Researcher: The target is a Mop domain-containing protein from Oxalobacteraceae.

Target sequence: MNRLPAMLTAIETEGSIALLQAAIGERRFTAMLVGVGDALQGWEAGQPVTLLFKETEVSLAKDLRGLISMRNRMPCRIVDIDKGRLLTRTVLDFDGRRIESIITTRAADALALAPGDAVEALVKANEMTVIRDAG

Starting nanobody, numbered sequentially along the chain: EVQLVESGGRLVRTGGSLRLSCAASGLTFSKYLMSWFRQAPGKEREVVADIDLDLGLTWHADFVKGRFTISRDNAKNTVYLQMNSLKPEDTAVYYCARLSVTRAIAEYHWGQGTQVTVSS

Modelled complex:
């Protein structure tokens, strides 16, 4: 599980859907939560939160041009690569923080991934979740 | 109701090894993240390792990488933390935790903790 400390900046709700905006420095993140009910009572902008997202939900792009709908984009450098037969784990440096991605080995080969490469880590808003910091 | 019961914490010497266990009741083993956290005196609780019970994929914090290994036994509904090359800095209460990883708000469910003490 990837964990990034962040600051909650906005909460928008409509029916059973909530969009949470968070910031890490100047970088903005969006989490789409479903079925929240009253679980967001007492949540306010300016509160510290932790962004949670699975390694398997981290897509990688190399020299991507054009537009993409993924809301969570993290410029990274590849620190290490562990290639298995079917799956490849990458260790990424995101602004001095470690995150990890797990993609198919075929995808890693198609991107010619190597340590030191500049890549963009991509996470859809619906694959990002939020927890208020454990004390 | 989920119950998490840690065991195996004790006094060990520097360089020693220890295996912690977390017995979990009421789990559907395929939809949760199980984690080990630790809390040293006067410090905040910090994550040590986790395992995705759906895929069996593991993650370890940098400060324990190569020394600690999280694993599971599905038949026993048990998660383990194998702790090798122990240092005095590893002295803490170790907690097992469960996280339901869904599109809803995530919340931890905590065990009682088990004390690990590493002597020089």
């Amino acid at each position: 599980m990837n964990r990034l400390p962040a600051m909650l900046t906005a909460i928008e709700t409509e029916g059973s859907i909530a969009l949470l905006q968070a910031a890490i420095g100047e970088r903005r993140f969006t989490a789409m939560l479903v079925g929240v009910g009253d679980a967001l009572q007492g949540w306010e902008a300016g509160q510290p939160v932790t962004l949670l997202f699975k390694e398997t939900e981290v897509s990688l792009a190399k020299d991507l041009r054009g537009l993409i709908s993924m809301r969570n984009r993290m410029p990274c450098r590849i620190v290490d690569i562990d290639k298995g037969r079917l799956l490849t784990r990458t260790v990424l440096d995101f602004d001095g923080r470690r995150i990890e991605s797990i993609i198919t080995t075929r995808a890693a080969d198609a991107l010619a991934l190597a340590p030191g490469d500049a890549v963009e880590a991509l996470v859809k808003a619906n694959e990002m979740t939020v927890i208020r910091d454990a004390g | 109701e989920v119950q998490l019961v840690e065991s195996g914490g004790r006094l060990v010497r520097t360089g020693g090894s220890l295996r912690l266990s977390c017995a979990a009741s009421g789990l559907t083993f395929s939809k949760y993240l199980m984690s080990w956290f630790r809390q040293a005196p006067g410090k905040e609780r910090e994550v040590v390792a986790d395992i995705d019970l759906d895929l069996g994929l593991t993650w370890h914090a940098d400060f324990v990488k190569g020394r600690f290994t999280i694993s599971r036994d599905n038949a026993k509904n048990t998660v383990y933390l194998q702790m090798n090359s122990l240092k005095p800095e590893d002295t803490a209460v170790y907690y097992c935790a469960r996280l339901s990883v869904t599109r809803a708000i995530a919340e931890y469910h905590w065990g009682q903790g088990t004390q690990v003490t590493v002597s020089s």

Modeller: Every structure and binding effect discussed here is computed, not measured.

Researcher: What does Leu57→Glu + Trp59→His do in the binder's CDR2?

Modeller: The candidate is predicted to bind much more weakly, with no reliable pose. Leu57 originally rests against target Ile102, while Trp59 only grazes the target. A charge may suit that hydrophobic contact poorly, though the two effects cannot be separated.

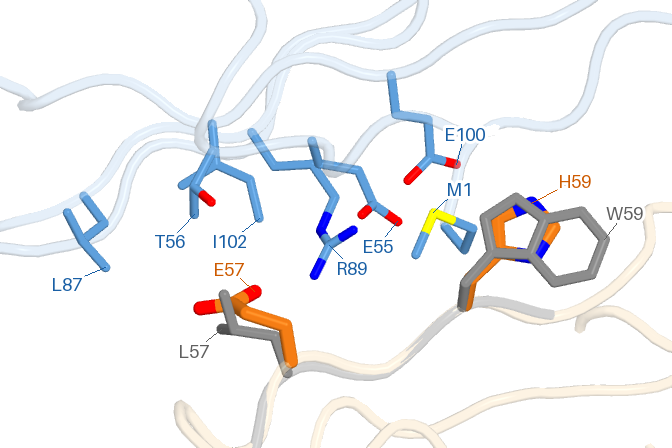
Leu57→Glu + Trp59→His overlaid on the earlier pose, with old side chains gray, new ones orange and target residues, including Glu100 and Ile102, blue. Here and below, any dashes link polar atoms that lie close in one sampled model; the discussion ignores those that don't recur across predictions.

Researcher: And Leu57→Glu + Ile105→Met, with the starting design still the template?

Modeller: Predicted binding is again much weaker, and the placement uncertain. Ile105 in CDR3 normally lies against target Ala39, Leu40 and Trp43, so this pair may disturb two separate hydrophobic contacts.

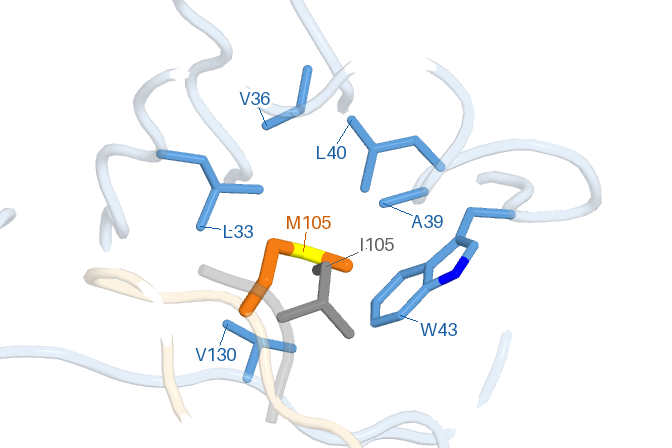
Ile105→Met beside target Ala39, Leu40 and Trp43.

Researcher: What about Asp50→Trp + Arg103→His?

Modeller: It is predicted to bind far more weakly and has no dependable pose. Asp50 in CDR2 forms a salt bridge with target Arg3 and a hydrogen bond to the target's Met1 backbone. Tryptophan removes that charge and adds bulk, a plausible cost. Arg103 in CDR3 bonds to target Val34 through its backbone, which histidine could in principle also do.

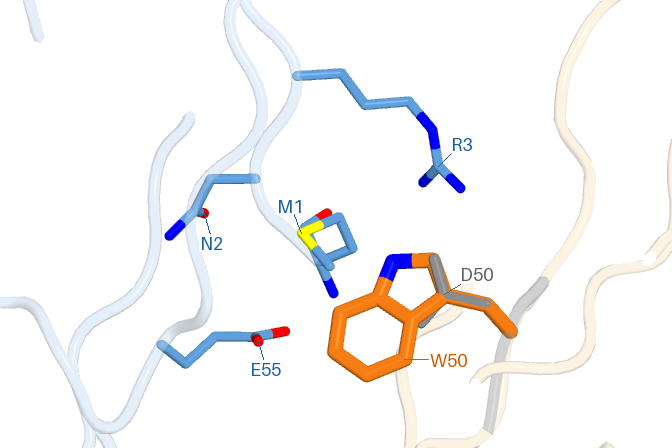
Asp50→Trp overlaid on the earlier pose, near target Met1, Arg3 and Glu55.

Researcher: How does Val101→Tyr + Ile105→Met fare in CDR3?

Modeller: It is predicted to bind more weakly. Tyrosine keeps valine's contact with target Lys54 and adds Met1, while methionine keeps isoleucine's partners and adds target Leu33. These broader contacts do not explain the loss.

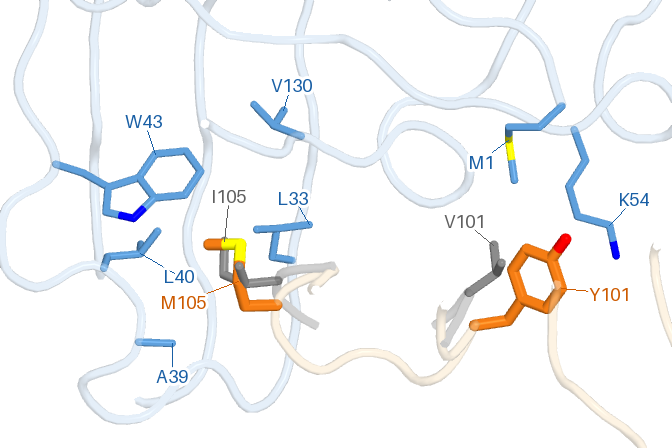
Val101→Tyr + Ile105→Met with target Met1, Leu33, Trp43 and Lys54.

Researcher: And Arg103→His + Tyr108→Asn?

Modeller: Much weaker binding is predicted, without a trustworthy pose. Tyr108 in CDR3 hydrogen-bonds to target Arg3 and leans on Ile131. Asparagine is probably too short to do both, although the histidine may contribute.

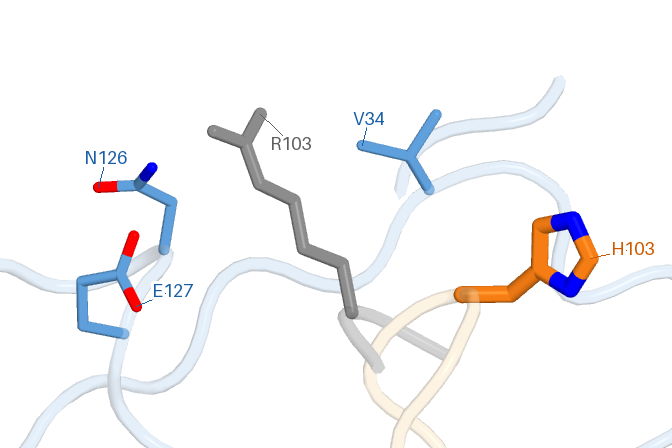
Arg103→His near target Val34, Asn126 and Glu127.

Researcher: What comes of Asp52→Trp + Leu99→Val?

Modeller: This candidate is predicted to bind more weakly. In CDR2, Asp52's salt bridge to target Lys54 gives way to tryptophan packing against Met1 and Lys54. In CDR3, the shorter valine loses a faint contact with target Ile131. Binder Asp54 takes up a bridge to Lys54 and binder Ala106 reaches Ile131, apparently without compensating.

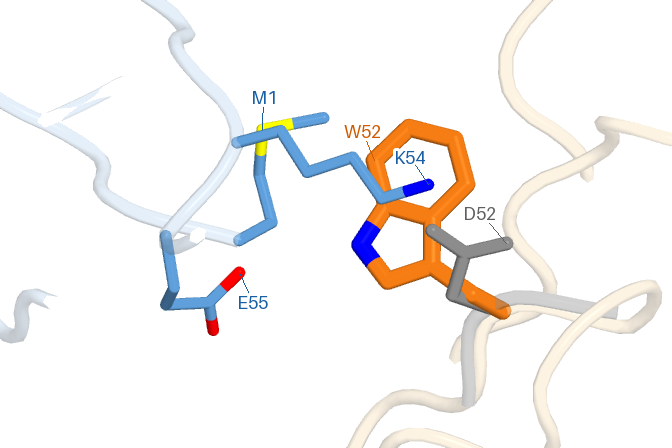
Asp52→Trp beside target Met1, Lys54 and Glu55.

Researcher: What about Thr58→Glu + Trp59→Gln in CDR2?

Modeller: Predicted binding is weaker. Position 58 keeps its backbone hydrogen bond to target Arg89. Gln59 touches target Glu100 and bonds to the Met1 backbone, while binder Asp50 loses its own bond there. That exchange may be unfavorable, but CDR3 also gains contacts, so the cause is unclear.

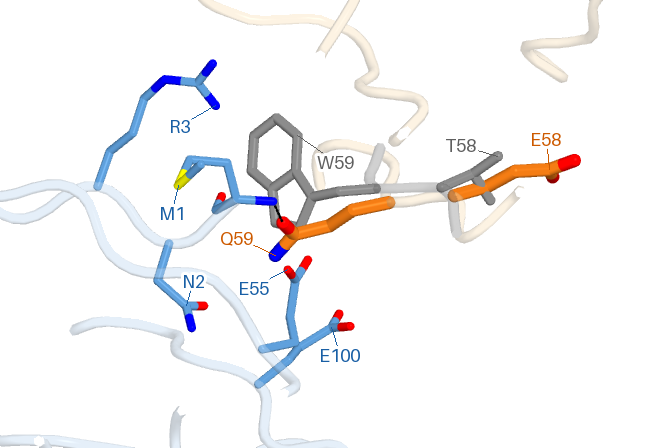
Thr58→Glu + Trp59→Gln with target Met1, Arg3 and Glu100.

Researcher: And Asp50→Gly + Thr58→Leu?

Modeller: The pair is predicted to bind much more weakly, with no settled placement. Glycine, like tryptophan, cannot form a salt bridge with target Arg3. This suggests that Asp50's charge matters, though neither candidate changes it alone.

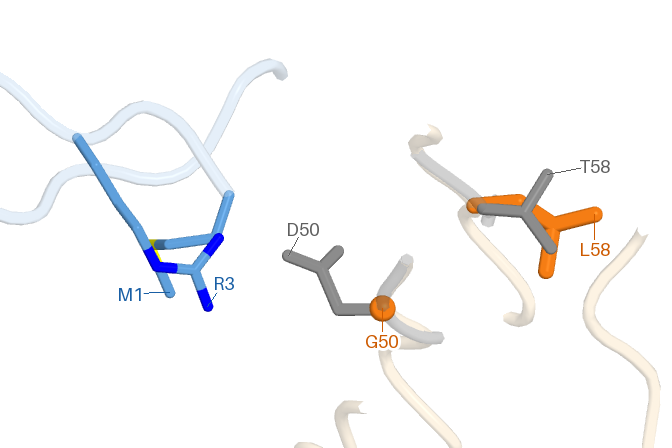
Asp50→Gly + Thr58→Leu overlaid on the earlier pose, with target Met1 and Arg3.

Researcher: How about Leu57→Phe + Trp59→Phe?

Modeller: It is expected to bind more weakly. Phe57 retains target Ile102 and adds Thr56 and Leu87, while Phe59 only skims the surface and loses a faint contact with target Glu100. The contacts offer no clear explanation.

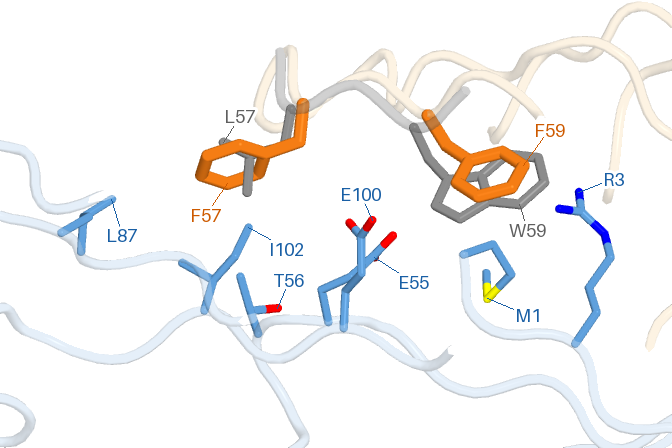
Leu57→Phe + Trp59→Phe near target Thr56, Leu87, Glu100 and Ile102.

Researcher: What does Ser35→Met + Ile105→Met give?

Modeller: Far weaker predicted binding, and no reliable pose. Ser35 in CDR1 hydrogen-bonds to target Arg3. Methionine lacks the hydroxyl and might crowd that site, on top of any cost at binder position 105.

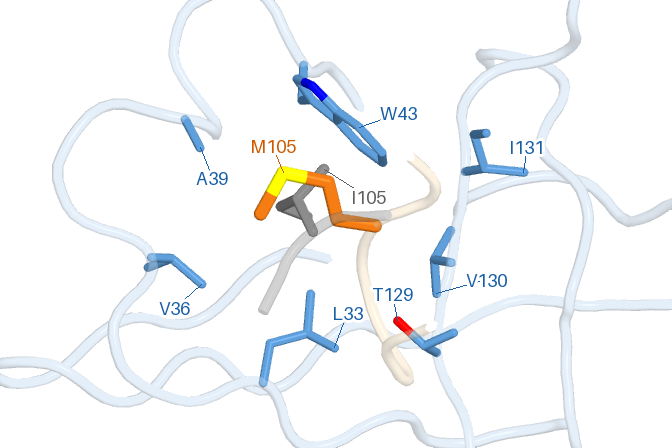
Ile105→Met overlaid on the earlier pose, near target Val36, Ala39 and Trp43.

Researcher: And Ile105→Met + Glu107→Val?

Modeller: This too is predicted to bind much more weakly, its pose unresolved. Glu107 in CDR3 merely brushes target Ile131, which explains little. Every candidate with Met105 fares worse, casting suspicion on the flexible, unbranched side chain without isolating it.

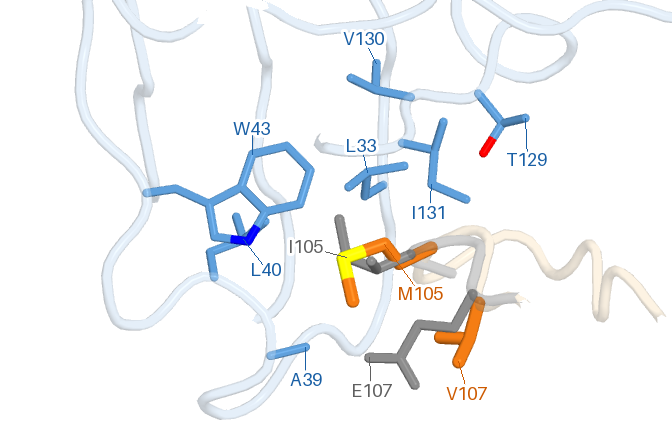
Ile105→Met + Glu107→Val with target Leu40, Trp43 and Ile131.

Researcher: What happens with the binder's Leu33→Asp + Ala104→Gly?

Modeller: It is predicted to bind more tightly and becomes the template. In CDR1, a leucine lying against target Met1 becomes an aspartate forming a salt bridge with Lys54. In CDR3, position 104's backbone hydrogen bond moves from target Thr129 to Val34. Binder Arg103 gains contact with target Val36, and binder Ala106 bonds backbone to backbone with target Val130. Charge pairing and glycine's flexibility could both help.

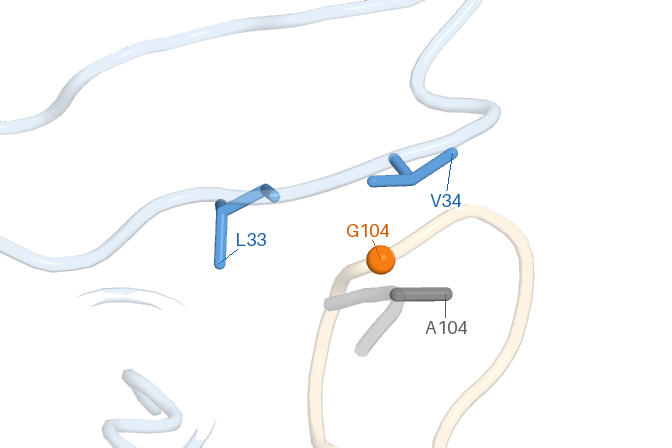
Ala104→Gly beside target Leu33 and Val34.

Researcher: On that template, what does Ser35→Asn + Arg103→His do?

Modeller: Predicted binding is about the same, so neither is kept. Asn35 hydrogen-bonds to target Arg3, which serine now only grazes. His103 trades arginine's contact with target Ala39 for hydrogen bonds to the Val34 and Gly35 backbones. Binder Lys65 gains a salt bridge with target Glu100, but binder Trp59, His60 and Asp62 lose contacts with target Arg98, perhaps cancelling the gains.

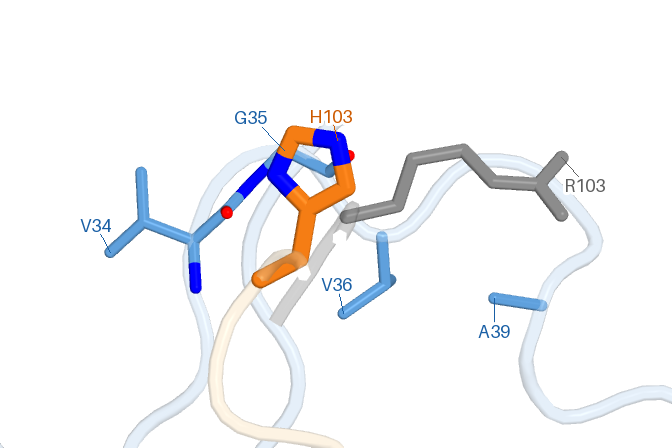
Arg103→His with target Val34, Gly35, Val36 and Ala39.

Researcher: And Val101→Thr + Thr102→Gln?

Modeller: Modelled binding is essentially unchanged, and the template stays. Neither original CDR3 residue holds a steady contact here, and of the new pair only Thr101 grazes target Thr129. Neighboring packing grows while binder Gly104 loses its bond to target Val34. These positions seem to tolerate the polar pair.

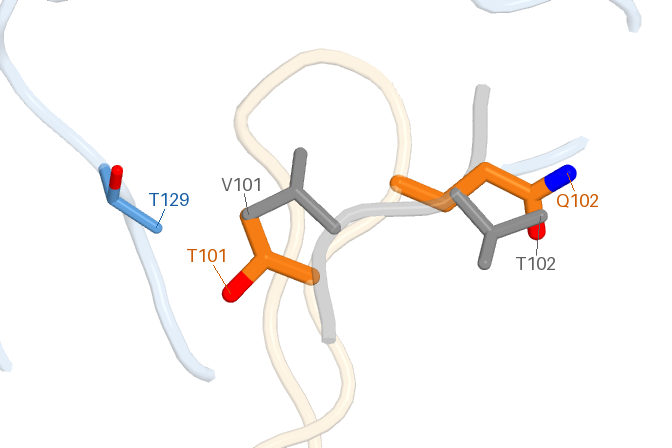
Val101→Thr + Thr102→Gln near target Thr129.

Researcher: What about Leu57→Ile + Arg103→Gly?

Modeller: This candidate is predicted to bind more tightly, and both substitutions enter the template. Ile57 preserves the hydrophobic contact with target Ile102. Gly103 takes over the backbone bond to target Val34, while Gly104 switches to target Val130. Binder Val101 and Ile105 gain packing against target Thr129 and Leu33 respectively, though binder Asp62 loses its packing against target Arg98. Adjacent glycines may let CDR3 settle better, but isoleucine could share the credit.

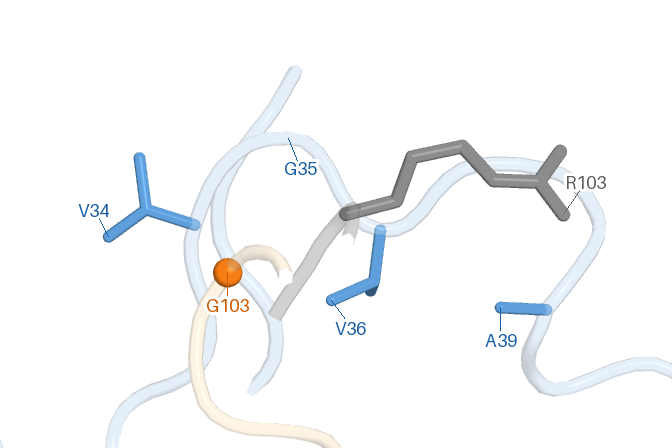
Arg103→Gly beside target Val34, Gly35, Val36 and Ala39.

Researcher: How does Gly103→Asn + Ile105→Leu compare?

Modeller: It is predicted to bind more weakly than the new template. Asn103 touches target Val36 but loses the backbone bond to Val34. Leu105 keeps most of the hydrophobic patch but loses target Val36. Reduced backbone freedom, altered branching or both may be responsible.

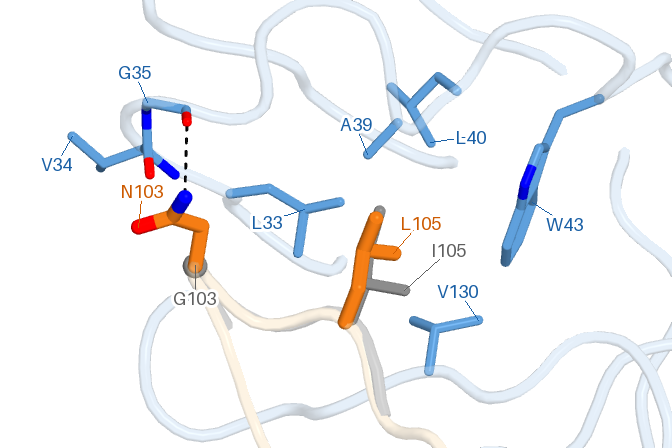
Gly103→Asn + Ile105→Leu with target Val34, Ala39, Leu40 and Trp43.

Researcher: And Ser35→Gly + Gly104→Leu?

Modeller: Much weaker binding is predicted. Gly35 gives up a marginal contact with target Arg3. Leu104 meets target Leu33 and Asn126 but loses the backbone bond to Val130, suggesting that bulk here displaces the loop.

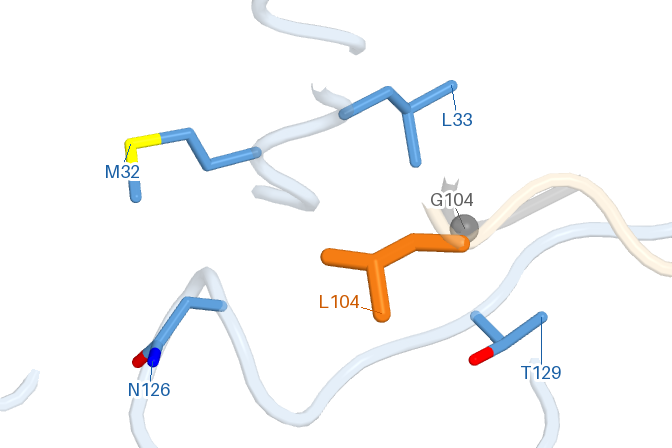
Gly104→Leu near target Met32, Leu33, Asn126 and Thr129.

Researcher: Which design is best overall?

Modeller: The one carrying Leu33→Asp + Leu57→Ile + Arg103→Gly + Ala104→Gly. It is predicted to bind much more tightly than the start, with a confidently modelled interface.

Its sequence: EVQLVESGGRLVRTGGSLRLSCAASGLTFSKYDMSWFRQAPGKEREVVADIDLDLGITWHADFVKGRFTISRDNAKNTVYLQMNSLKPEDTAVYYCARLSVTGGIAEYHWGQGTQVTVSS

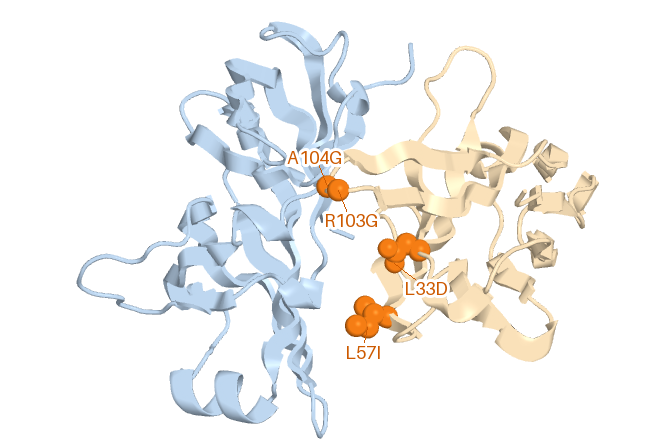
The final complex, with the target pale blue, the binder pale orange and side chains that differ from the start as orange spheres.

Researcher: What does this target want from a binder?

Modeller: The predictions favor acidic side chains facing its basic ones: binder Asp33 and Asp52 at target Lys54, Asp50 at target Arg3, and framework Asp62 at target Arg98. They favor branched hydrophobic residues, with Ile57 against target Ile102 and Ile105 in the target's patch of Leu33, Val36, Ala39, Leu40 and Trp43. In CDR3, small Gly103, Gly104 and Ala106 supply backbone bonds to target Val34 and Val130, while Tyr108 spans target Arg3 and Ile131.

Because the substitutions come in pairs, each preference is an inference. Within that limit, the predictions argue against removing the binder's acids at 50 and 52, placing glutamate at 57, adding bulk at 104, replacing Ile105 with methionine or leucine, or shortening Tyr108. Extra contacts alone do not ensure tighter predicted binding.